Mutational analysis of a minibinder against a PemK/MazF family toxin

The target is a bacterial type II toxin-antitoxin system toxin of the PemK/MazF family.

Target sequence: MYNQREIVLVPFPYSDLTSVKRRPVVILSNNRFNENRKDLVVAAITSKEFTDEYSVIITNNELEYGILPEPSVIKISKLFTIHKSKVVKKFSILNHSSFEEVTKKLRLLFENG

Starting binder sequence: MSEPKRRIEAVLRKAQKVIARIRREGPSAMEEFRRLMEEVMKIAKENGLEDAEESALYWLEYAEEVLEQ

Modelled complex:
């Protein structure tokens, strides 16, 4: 069972499509969606240097457990689907207040304008 | 939190500090980082903490990318 706000490690291919590394992603899709489908909707977590107005900065303070190697960003614009079978392991979970910021920036991204 | 998880967390917090030094010092700091991940792996294996083993592998991949910058 995968829940909203969980941070999981997934395989992510390099541009050459022959190399695969573990990457953290945060689960955006709600629990009702996750329960009954094969896919999860997720956002990429990358290094802090790529911060913009559609990013949420995360440090260890924003995690309920687990430790990131360095302060990172959730890149809201880098959302994608991934099949549940691709999840390597659960890594952490984002606290509620930080996830509220994620949903706020998602709404901002998709608003007309 | 269990005692083995606390030990792992302490090692990971040391490793966070070493990552910054990898950018400046390169291979020597990376070798120190690898030793810290070996310690995490040992504690995790001795206590059946599979998620901690996977985390250590992710941390190694992350540090290798920092070294390659």
């Amino acid at each position: 069972m995968y829940n909203q706000r969980e941070i999981v490690l997934v395989p992510f291919p390099y541009s050459d499509l022959t190399s695969v590394k573990r990457r953290p992603v945060v689960i955006l899709s709600n629990n009702r969606f996750n329960e009954n489908r094969k896919d999860l909707v997720v956002a990429a977590i990358t290094s802090k240097e790529f911060t913009d107005e559609y990013s949420v900065i995360i440090t260890n303070n924003e995690l309920e457990y687990g430790i990131l190697p360095e302060p990172s960003v959730i890149k809201i614009s880098k959302l994608f689907t991934i099949h549940k079978s691709k999840v390597v392991k659960k890594f952490s979970i984002l606290n509620h207040s930080s996830f509220e910021e994620v949903t706020k920036k998602l709404r901002l991204l998709f608003e007309n304008g | 939190m269990s005692e083995p998880k606390r030990r792992i967390e302490a090692v990971l917090r040391k490793a966070q500090k070493v990552i910054a030094r990898i950018r400046r010092e390169g291979p020597s700091a990376m070798e120190e980082f690898r030793r810290l991940m070996e310690e995490v792996m040992k504690i995790a294996k001795e206590n059946g903490l599979e998620d901690a083993e996977e985390s250590a592998l992710y941390w190694l991949e992350y540090a290798e990318e920092v070294l390659e910058q």

Each reported effect rests on a computed assessment of a predicted interface, so neither structures nor outcomes are measured.

The first design introduces S55T, W59F and Y62T into the binder's third helix. Ser55 rests on target Phe91, Trp59 covers target Ile67, Leu68 and Pro69 and hydrogen-bonds to the Ile67 backbone, and Tyr62 contacts target Pro69 and hydrogen-bonds to Glu70. Predicted affinity increases, and this becomes the working design. Thr55 hydrogen-bonds to target Lys89, while Phe59 and Thr62 keep the packing without the hydrogen bonds. Smaller side chains may fit this loop better, although no mutation is isolated.

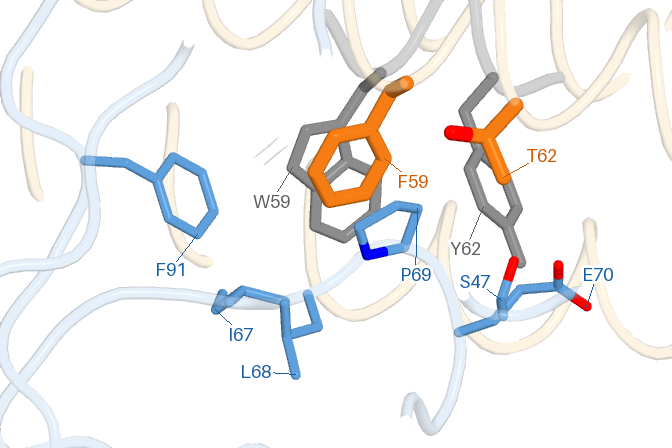
W59F and Y62T beside target Ile67 to Glu70, with old side chains gray, new ones orange and target residues blue. Dashes in these pictures mark polar contacts in a single prediction; the text counts only contacts that most of the models share.

I19K and E65T alter binder Ile19, which lies against target Pro69 and Glu70, and Glu65, which pairs with target Arg23 and Lys48. Predicted binding is much weaker, and no reliable pose emerges. Losing both a hydrophobic contact and an acid facing basic residues may be responsible.

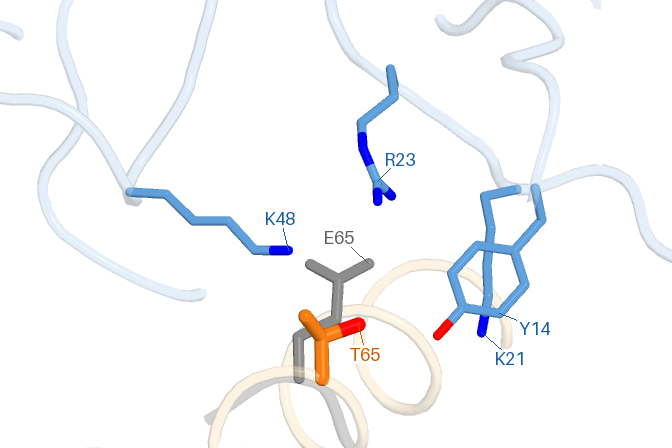
E65T overlaid on the earlier pose, near target Lys21, Arg23 and Lys48.

The next design combines R13A, R23L and E68F. Binder Arg13 touches target Ile67, binder Arg23 forms a salt bridge with target Glu70, and binder Glu68 grazes target Tyr14. The predicted effect is strongly negative. The binder cannot be placed with confidence, possibly because Leu23 offers Glu70 no charge and Ala13 offers Ile67 little surface.

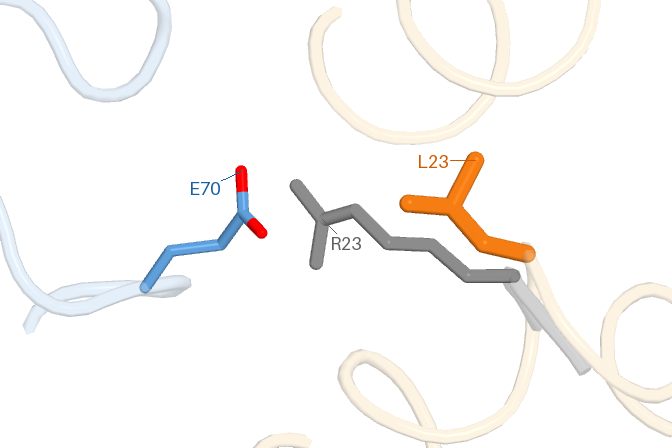
R23L overlaid on the earlier pose, near target Glu70.

E54D, F59R and E65N change binder Glu54, which pairs with target Arg22, Phe59, which covers target Ile67 to Pro69, and Glu65, the partner of target Arg23 and Lys48. Predicted affinity decreases sharply, leaving the pose uncertain. Arginine probably suits the nonpolar patch poorly, and asparagine cannot form salt bridges.

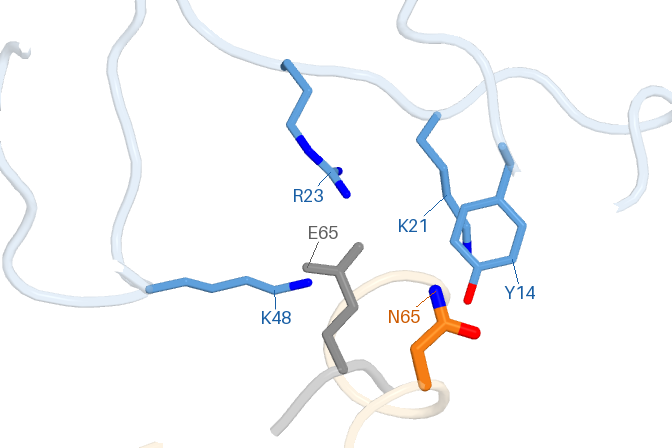
E65N overlaid on the earlier pose, near target Lys21, Arg23 and Lys48.

D51E, L57E and E61V follow. Binder Asp51 touches target Lys89, Leu57 leans on target Arg22, and Glu61 binds both the side chain and backbone of Arg22. The combination is predicted to be highly deleterious. Glu51 has no stable partner, and although Glu57 gains a salt bridge to Arg22, Val61 only packs there. The lost backbone hydrogen bond is a plausible cause, as are lost contacts between the first helix and target Ile67.

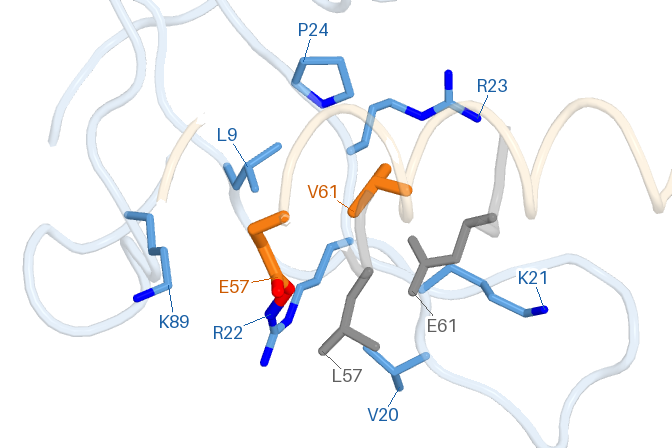
E61V and L57E beside target Val20 to Pro24 and Lys89.

F59L and E61L replace the binder's ring over target Ile67 to Pro69 and its acid at target Lys21 and Arg22. Predicted binding is far weaker, with no dependable pose. Leu61 cannot accept a backbone hydrogen bond through its side chain, and Leu59 may cover the loop less fully.

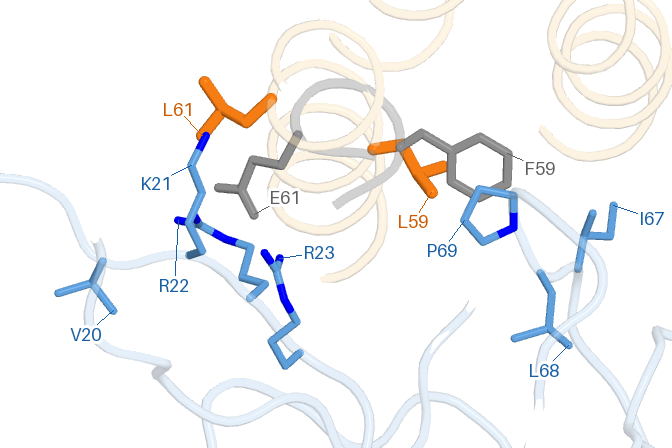
F59L and E61L overlaid on the earlier pose, near target Val20 to Arg23 and Ile67 to Pro69.

Another design carries Y58M, T62P and E64I. Binder Tyr58 sits among target Leu9, Arg22, Pro24, Pro69 and Phe91, Thr62 touches target Pro69 and Glu70, and Glu64 has no consistent partner. Predicted affinity decreases greatly, and the binder's position is unresolved. Proline likely distorts the helix, while methionine gives up a well-surrounded ring.

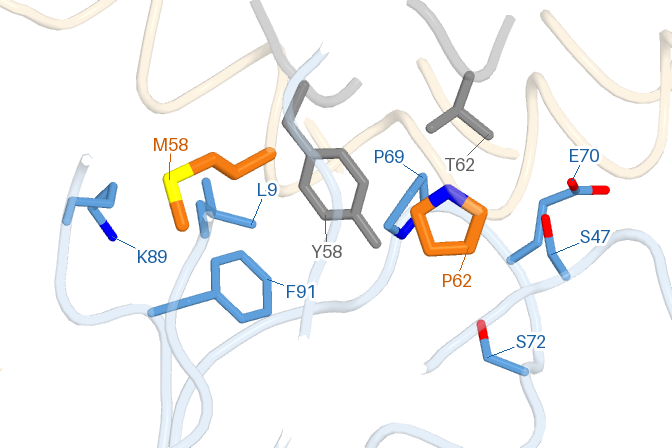
Y58M and T62P overlaid on the earlier pose, near target Leu9, Pro69, Glu70 and Phe91.

R13L and E61D act on binder Arg13, against target Ile67, and Glu61, at target Lys21 and Arg22. The predicted effect is positive, and both mutations enter the working design. Asp61 preserves the glutamate's interactions, Leu13 and neighboring Leu12 both meet Ile67, and binder Asp51 gains a salt bridge to target Lys89. A more hydrophobic surface around Ile67 may explain the gain.

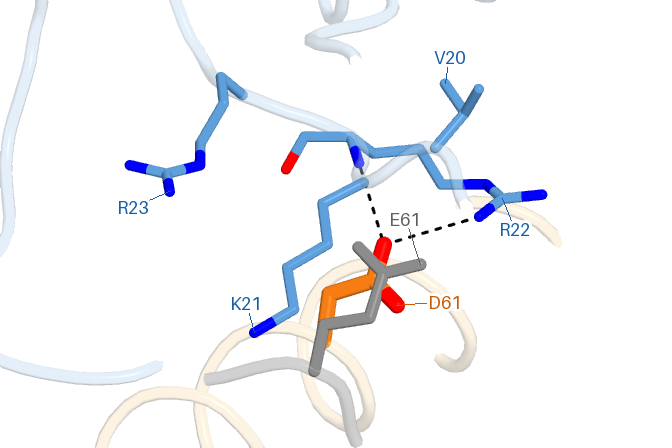
E61D beside target Val20, Lys21, Arg22 and Arg23.

F33L, E50D and V66I involve binder Phe33, which makes no lasting target contact, Glu50, which pairs with target Lys89, and Val66, which skims target Glu70. Predicted binding is stronger, so all three are carried forward. Leu33 and Asp50 have no stable target partners, Ile66 remains marginal, and binder Asp61 loses its salt bridge to Arg22. The contacts do not explain the improvement.

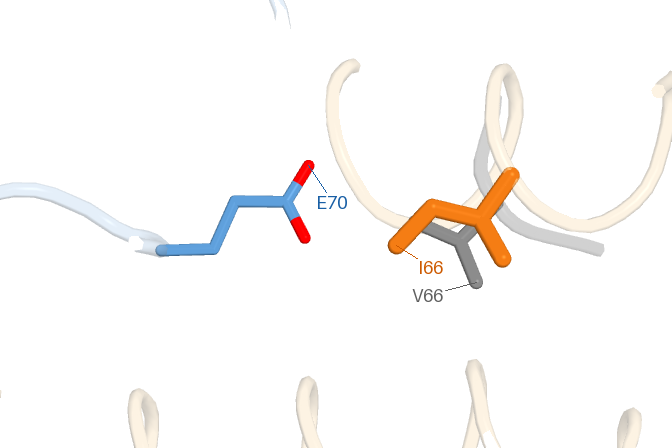
V66I beside target Glu70.

E9D, E65D and I66K modify binder Glu9 on target Ile67, Glu65 at target Arg23, and Ile66 near target Glu70. The set is predicted to be neutral and is not retained. Asp9 keeps its contact, Asp65 pairs with target Lys21 and Arg23, and Lys66 with target Glu49 and Glu70. Binder Arg23 loses Glu70, so the new pairs may partly substitute for an existing one.

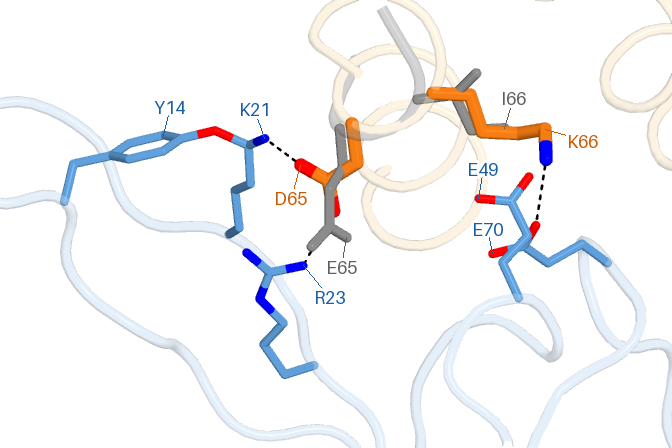
E65D and I66K among target Lys21, Arg23, Glu49 and Glu70.

D51N, D61E and E68A change binder Asp51, paired with target Lys89, Asp61, bonded to the target Arg22 backbone, and Glu68, paired with target Lys21. Predicted affinity is essentially unchanged, and the working design stands. Asn51 hydrogen-bonds to Lys89 through backbone, Glu61 keeps the Arg22 bond, and Ala68 loses contact. Either acid apparently serves at position 61, and the Glu68 salt bridge seems dispensable.

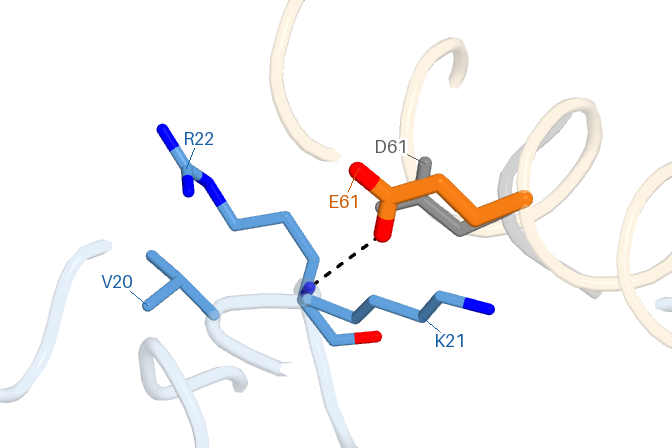
D61E beside target Val20, Lys21 and Arg22.

R23K, D51E and F59M are tested next. Binder Arg23 engages target Ser47, Glu49 and Glu70, Asp51 pairs with target Lys89, and Phe59 spans target Ile67 to Pro69. The predicted effect is markedly negative. Lys23 keeps only Glu70, Glu51 touches Lys89 without a salt bridge, and Met59 misses Leu68. These conservative exchanges may lack the multiple hydrogen-bond donors of arginine and the broad face of phenylalanine.

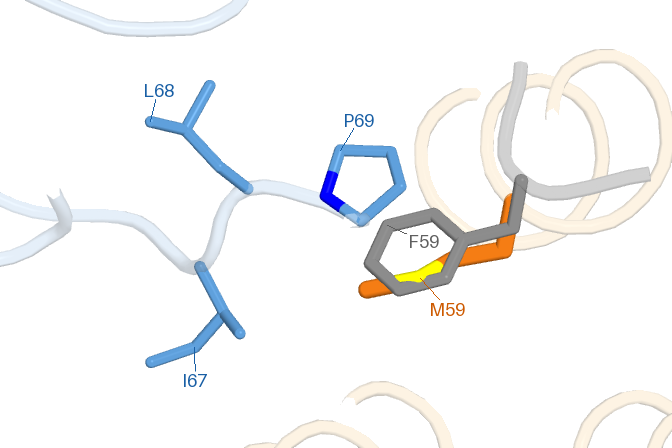
F59M beside target Ile67, Leu68 and Pro69.

D61W and T62Y enlarge binder Asp61, at target Lys21 and the Arg22 backbone, and Thr62, on target Pro69 and Glu70. Predicted binding is substantially weaker. Trp61 lies along target Val20 to Arg22 without the backbone bond, Tyr62 hydrogen-bonds to Glu70, and binder Leu57 leaves Arg22. Added bulk apparently cannot replace the polar anchor.

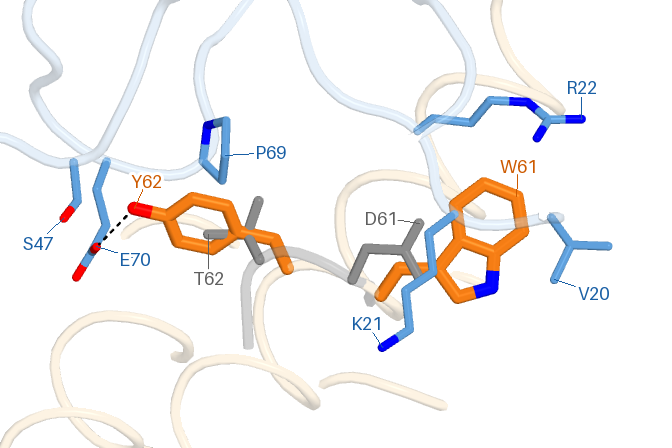
D61W and T62Y beside target Val20 to Arg22, Pro69 and Glu70.

L12H, I19R and I66Y place more polar groups at binder Leu12, on target Ile67, Ile19, on target Pro69, and Ile66, near target Glu70. They are predicted to be strongly deleterious. His12 stays on Ile67, Arg19 bonds to the Pro69 backbone and Glu70, and Tyr66 also bonds to Glu70. However, binder Asp61 loses its backbone bond and Thr62 its packing, suggesting that crowding around Glu70 displaces the third helix.

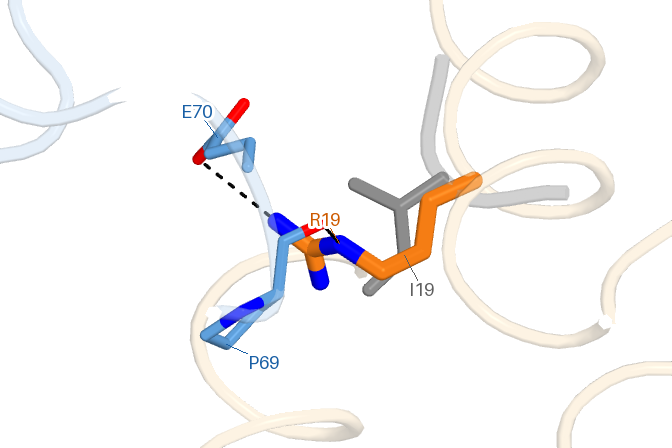
I19R beside target Pro69 and Glu70.

I19V, Y58R and Q69L affect binder Ile19 on target Pro69, Tyr58 among target Leu9, Pro24, Pro69 and Phe91, and Gln69, which brushes target Glu49 and Phe50. Predicted affinity decreases steeply. Val19 retains Pro69, and Leu69 makes a backbone hydrogen bond with target Lys21. Arg58 bonds to the target Arg22 backbone but loses Leu9 and Phe91 and approaches target Arg23, so poorer packing and charge repulsion are likely contributors.

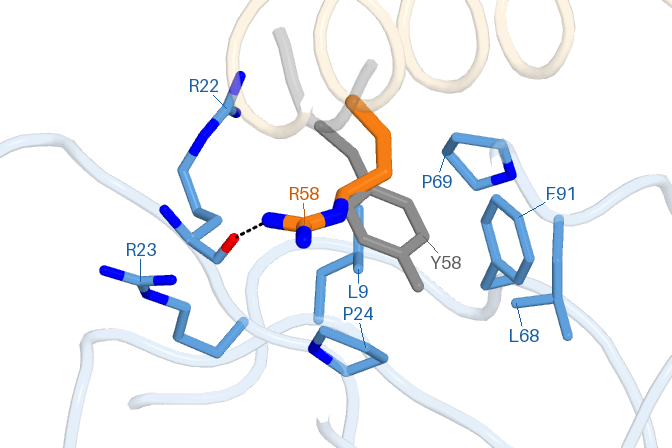
Y58R among target Leu9, Arg22, Arg23, Pro24, Pro69 and Phe91.

L57E, Y58V and E68Q replace binder Leu57 on target Arg22, Tyr58 in its largely nonpolar site, and Glu68 at target Lys21. The predicted effect is negative. Val58 reaches only target Leu9 and Pro69, and Gln68 has no steady partner. Glu57 pairs with Arg22, but binder Glu54 and Asp61 lose their bonds to it. Valine probably underfills the site, and the new salt bridge appears not to compensate.

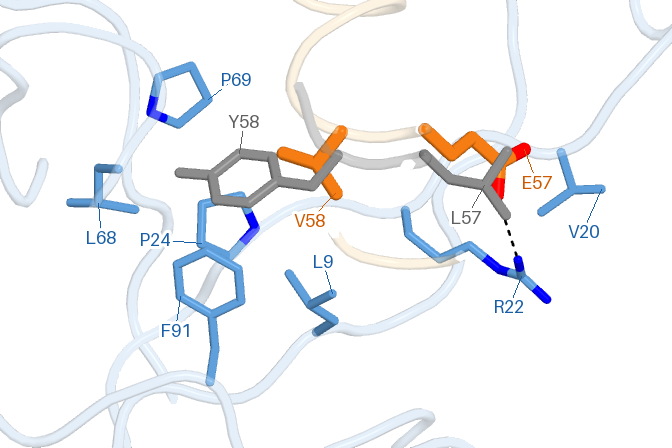
Y58V and L57E near target Leu9, Arg22, Pro24, Pro69 and Phe91.

D51N and E54Q remove the charges of binder Asp51 and Glu54, which pair with target Lys89 and Arg22, respectively. Predicted binding is about the same, and neither mutation is adopted. Asn51 keeps packing and a backbone hydrogen bond with Lys89, and Gln54 still rests on target Val88 and Lys89. Shape may matter more than charge here.

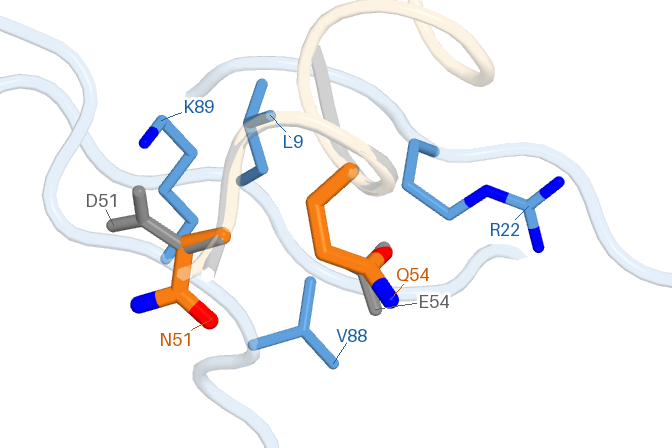
E54Q and D51N near target Arg22, Val88 and Lys89.

D51R and T62Y alter binder Asp51 at target Lys89 and Thr62 on target Pro69 and Glu70. Predicted affinity decreases considerably. Arg51 turns to target Tyr65 and Lys90, Tyr62 again bonds to Glu70, and binder Glu54 loses target Val88. Repulsion from Lys89 or excess bulk at position 62 could be responsible.

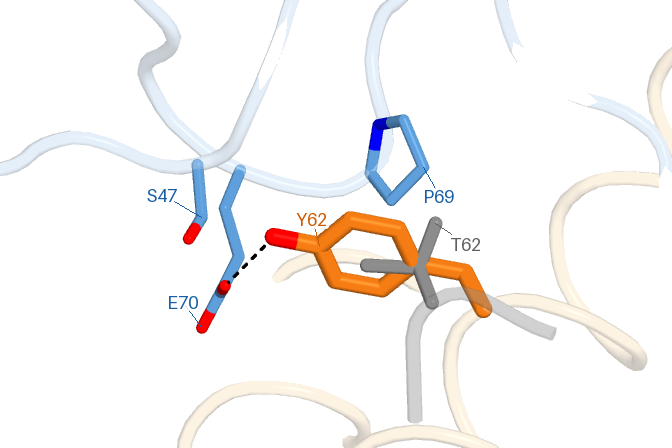
T62Y beside target Ser47, Pro69 and Glu70.

E54K, Y58M and F59L reverse the binder charge facing target Arg22 and Lys89 and remove the rings flanking target Pro69. The predicted effect is severely negative, and no credible pose is found. Like charges and reduced aromatic packing may both contribute.

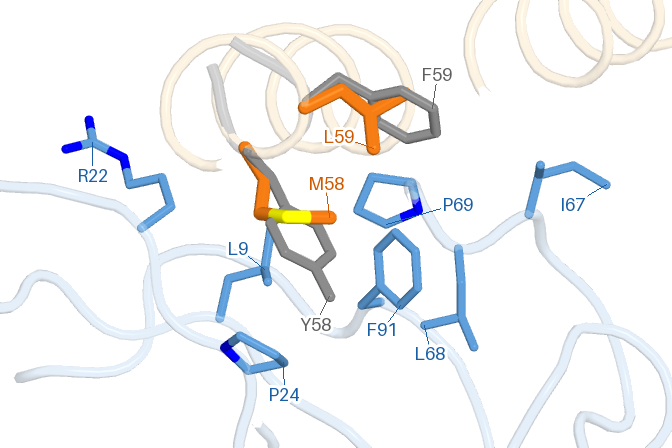
Y58M and F59L overlaid on the earlier pose, near target Leu9, Pro24, Ile67 to Pro69 and Phe91.

The best design overall carries R13L, F33L, E50D, S55T, W59F, E61D, Y62T and V66I. Its interface is confidently modelled, and its predicted binding is much stronger than that of the starting design.

Final binder sequence: MSEPKRRIEAVLLKAQKVIARIRREGPSAMEELRRLMEEVMKIAKENGLDDAEETALYFLDTAEEILEQ

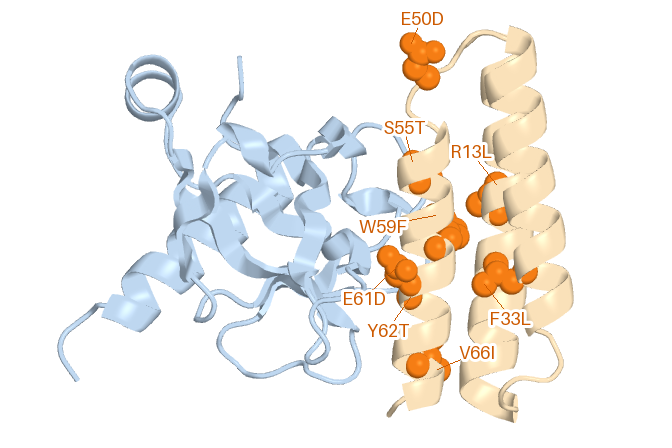
The final complex, with the target pale blue, the binder pale orange and side chains that differ from the start as orange spheres.

Because mutations come in groups, preferences at single positions remain inferences. The predictions favor an aromatic core on the binder, with Tyr58 against target Leu9, Pro24, Pro69 and Phe91, and Phe59 across target Ile67 to Pro69. Leucines at binder positions 12 and 13 cover target Ile67, Ile19 and a compact Thr62 meet target Pro69, and Leu57 rests on target Arg22.

Around this core, the predictions favor Asp or Glu at binder position 61 to bind the target Arg22 backbone, an acid at 65 facing target Arg23, and arginine at 23 to engage target Ser47, Glu49 and Glu70. Binder positions 51 and 54 tolerate neutral amides, and 68 tolerates alanine. The predictions argue against nonaromatic residues at 58 or 59, hydrophobic residues at 61, tyrosine or proline at 62, and positive charges at 19, 51 or 54. Extra salt bridges bring no evident predicted benefit when they displace existing contacts.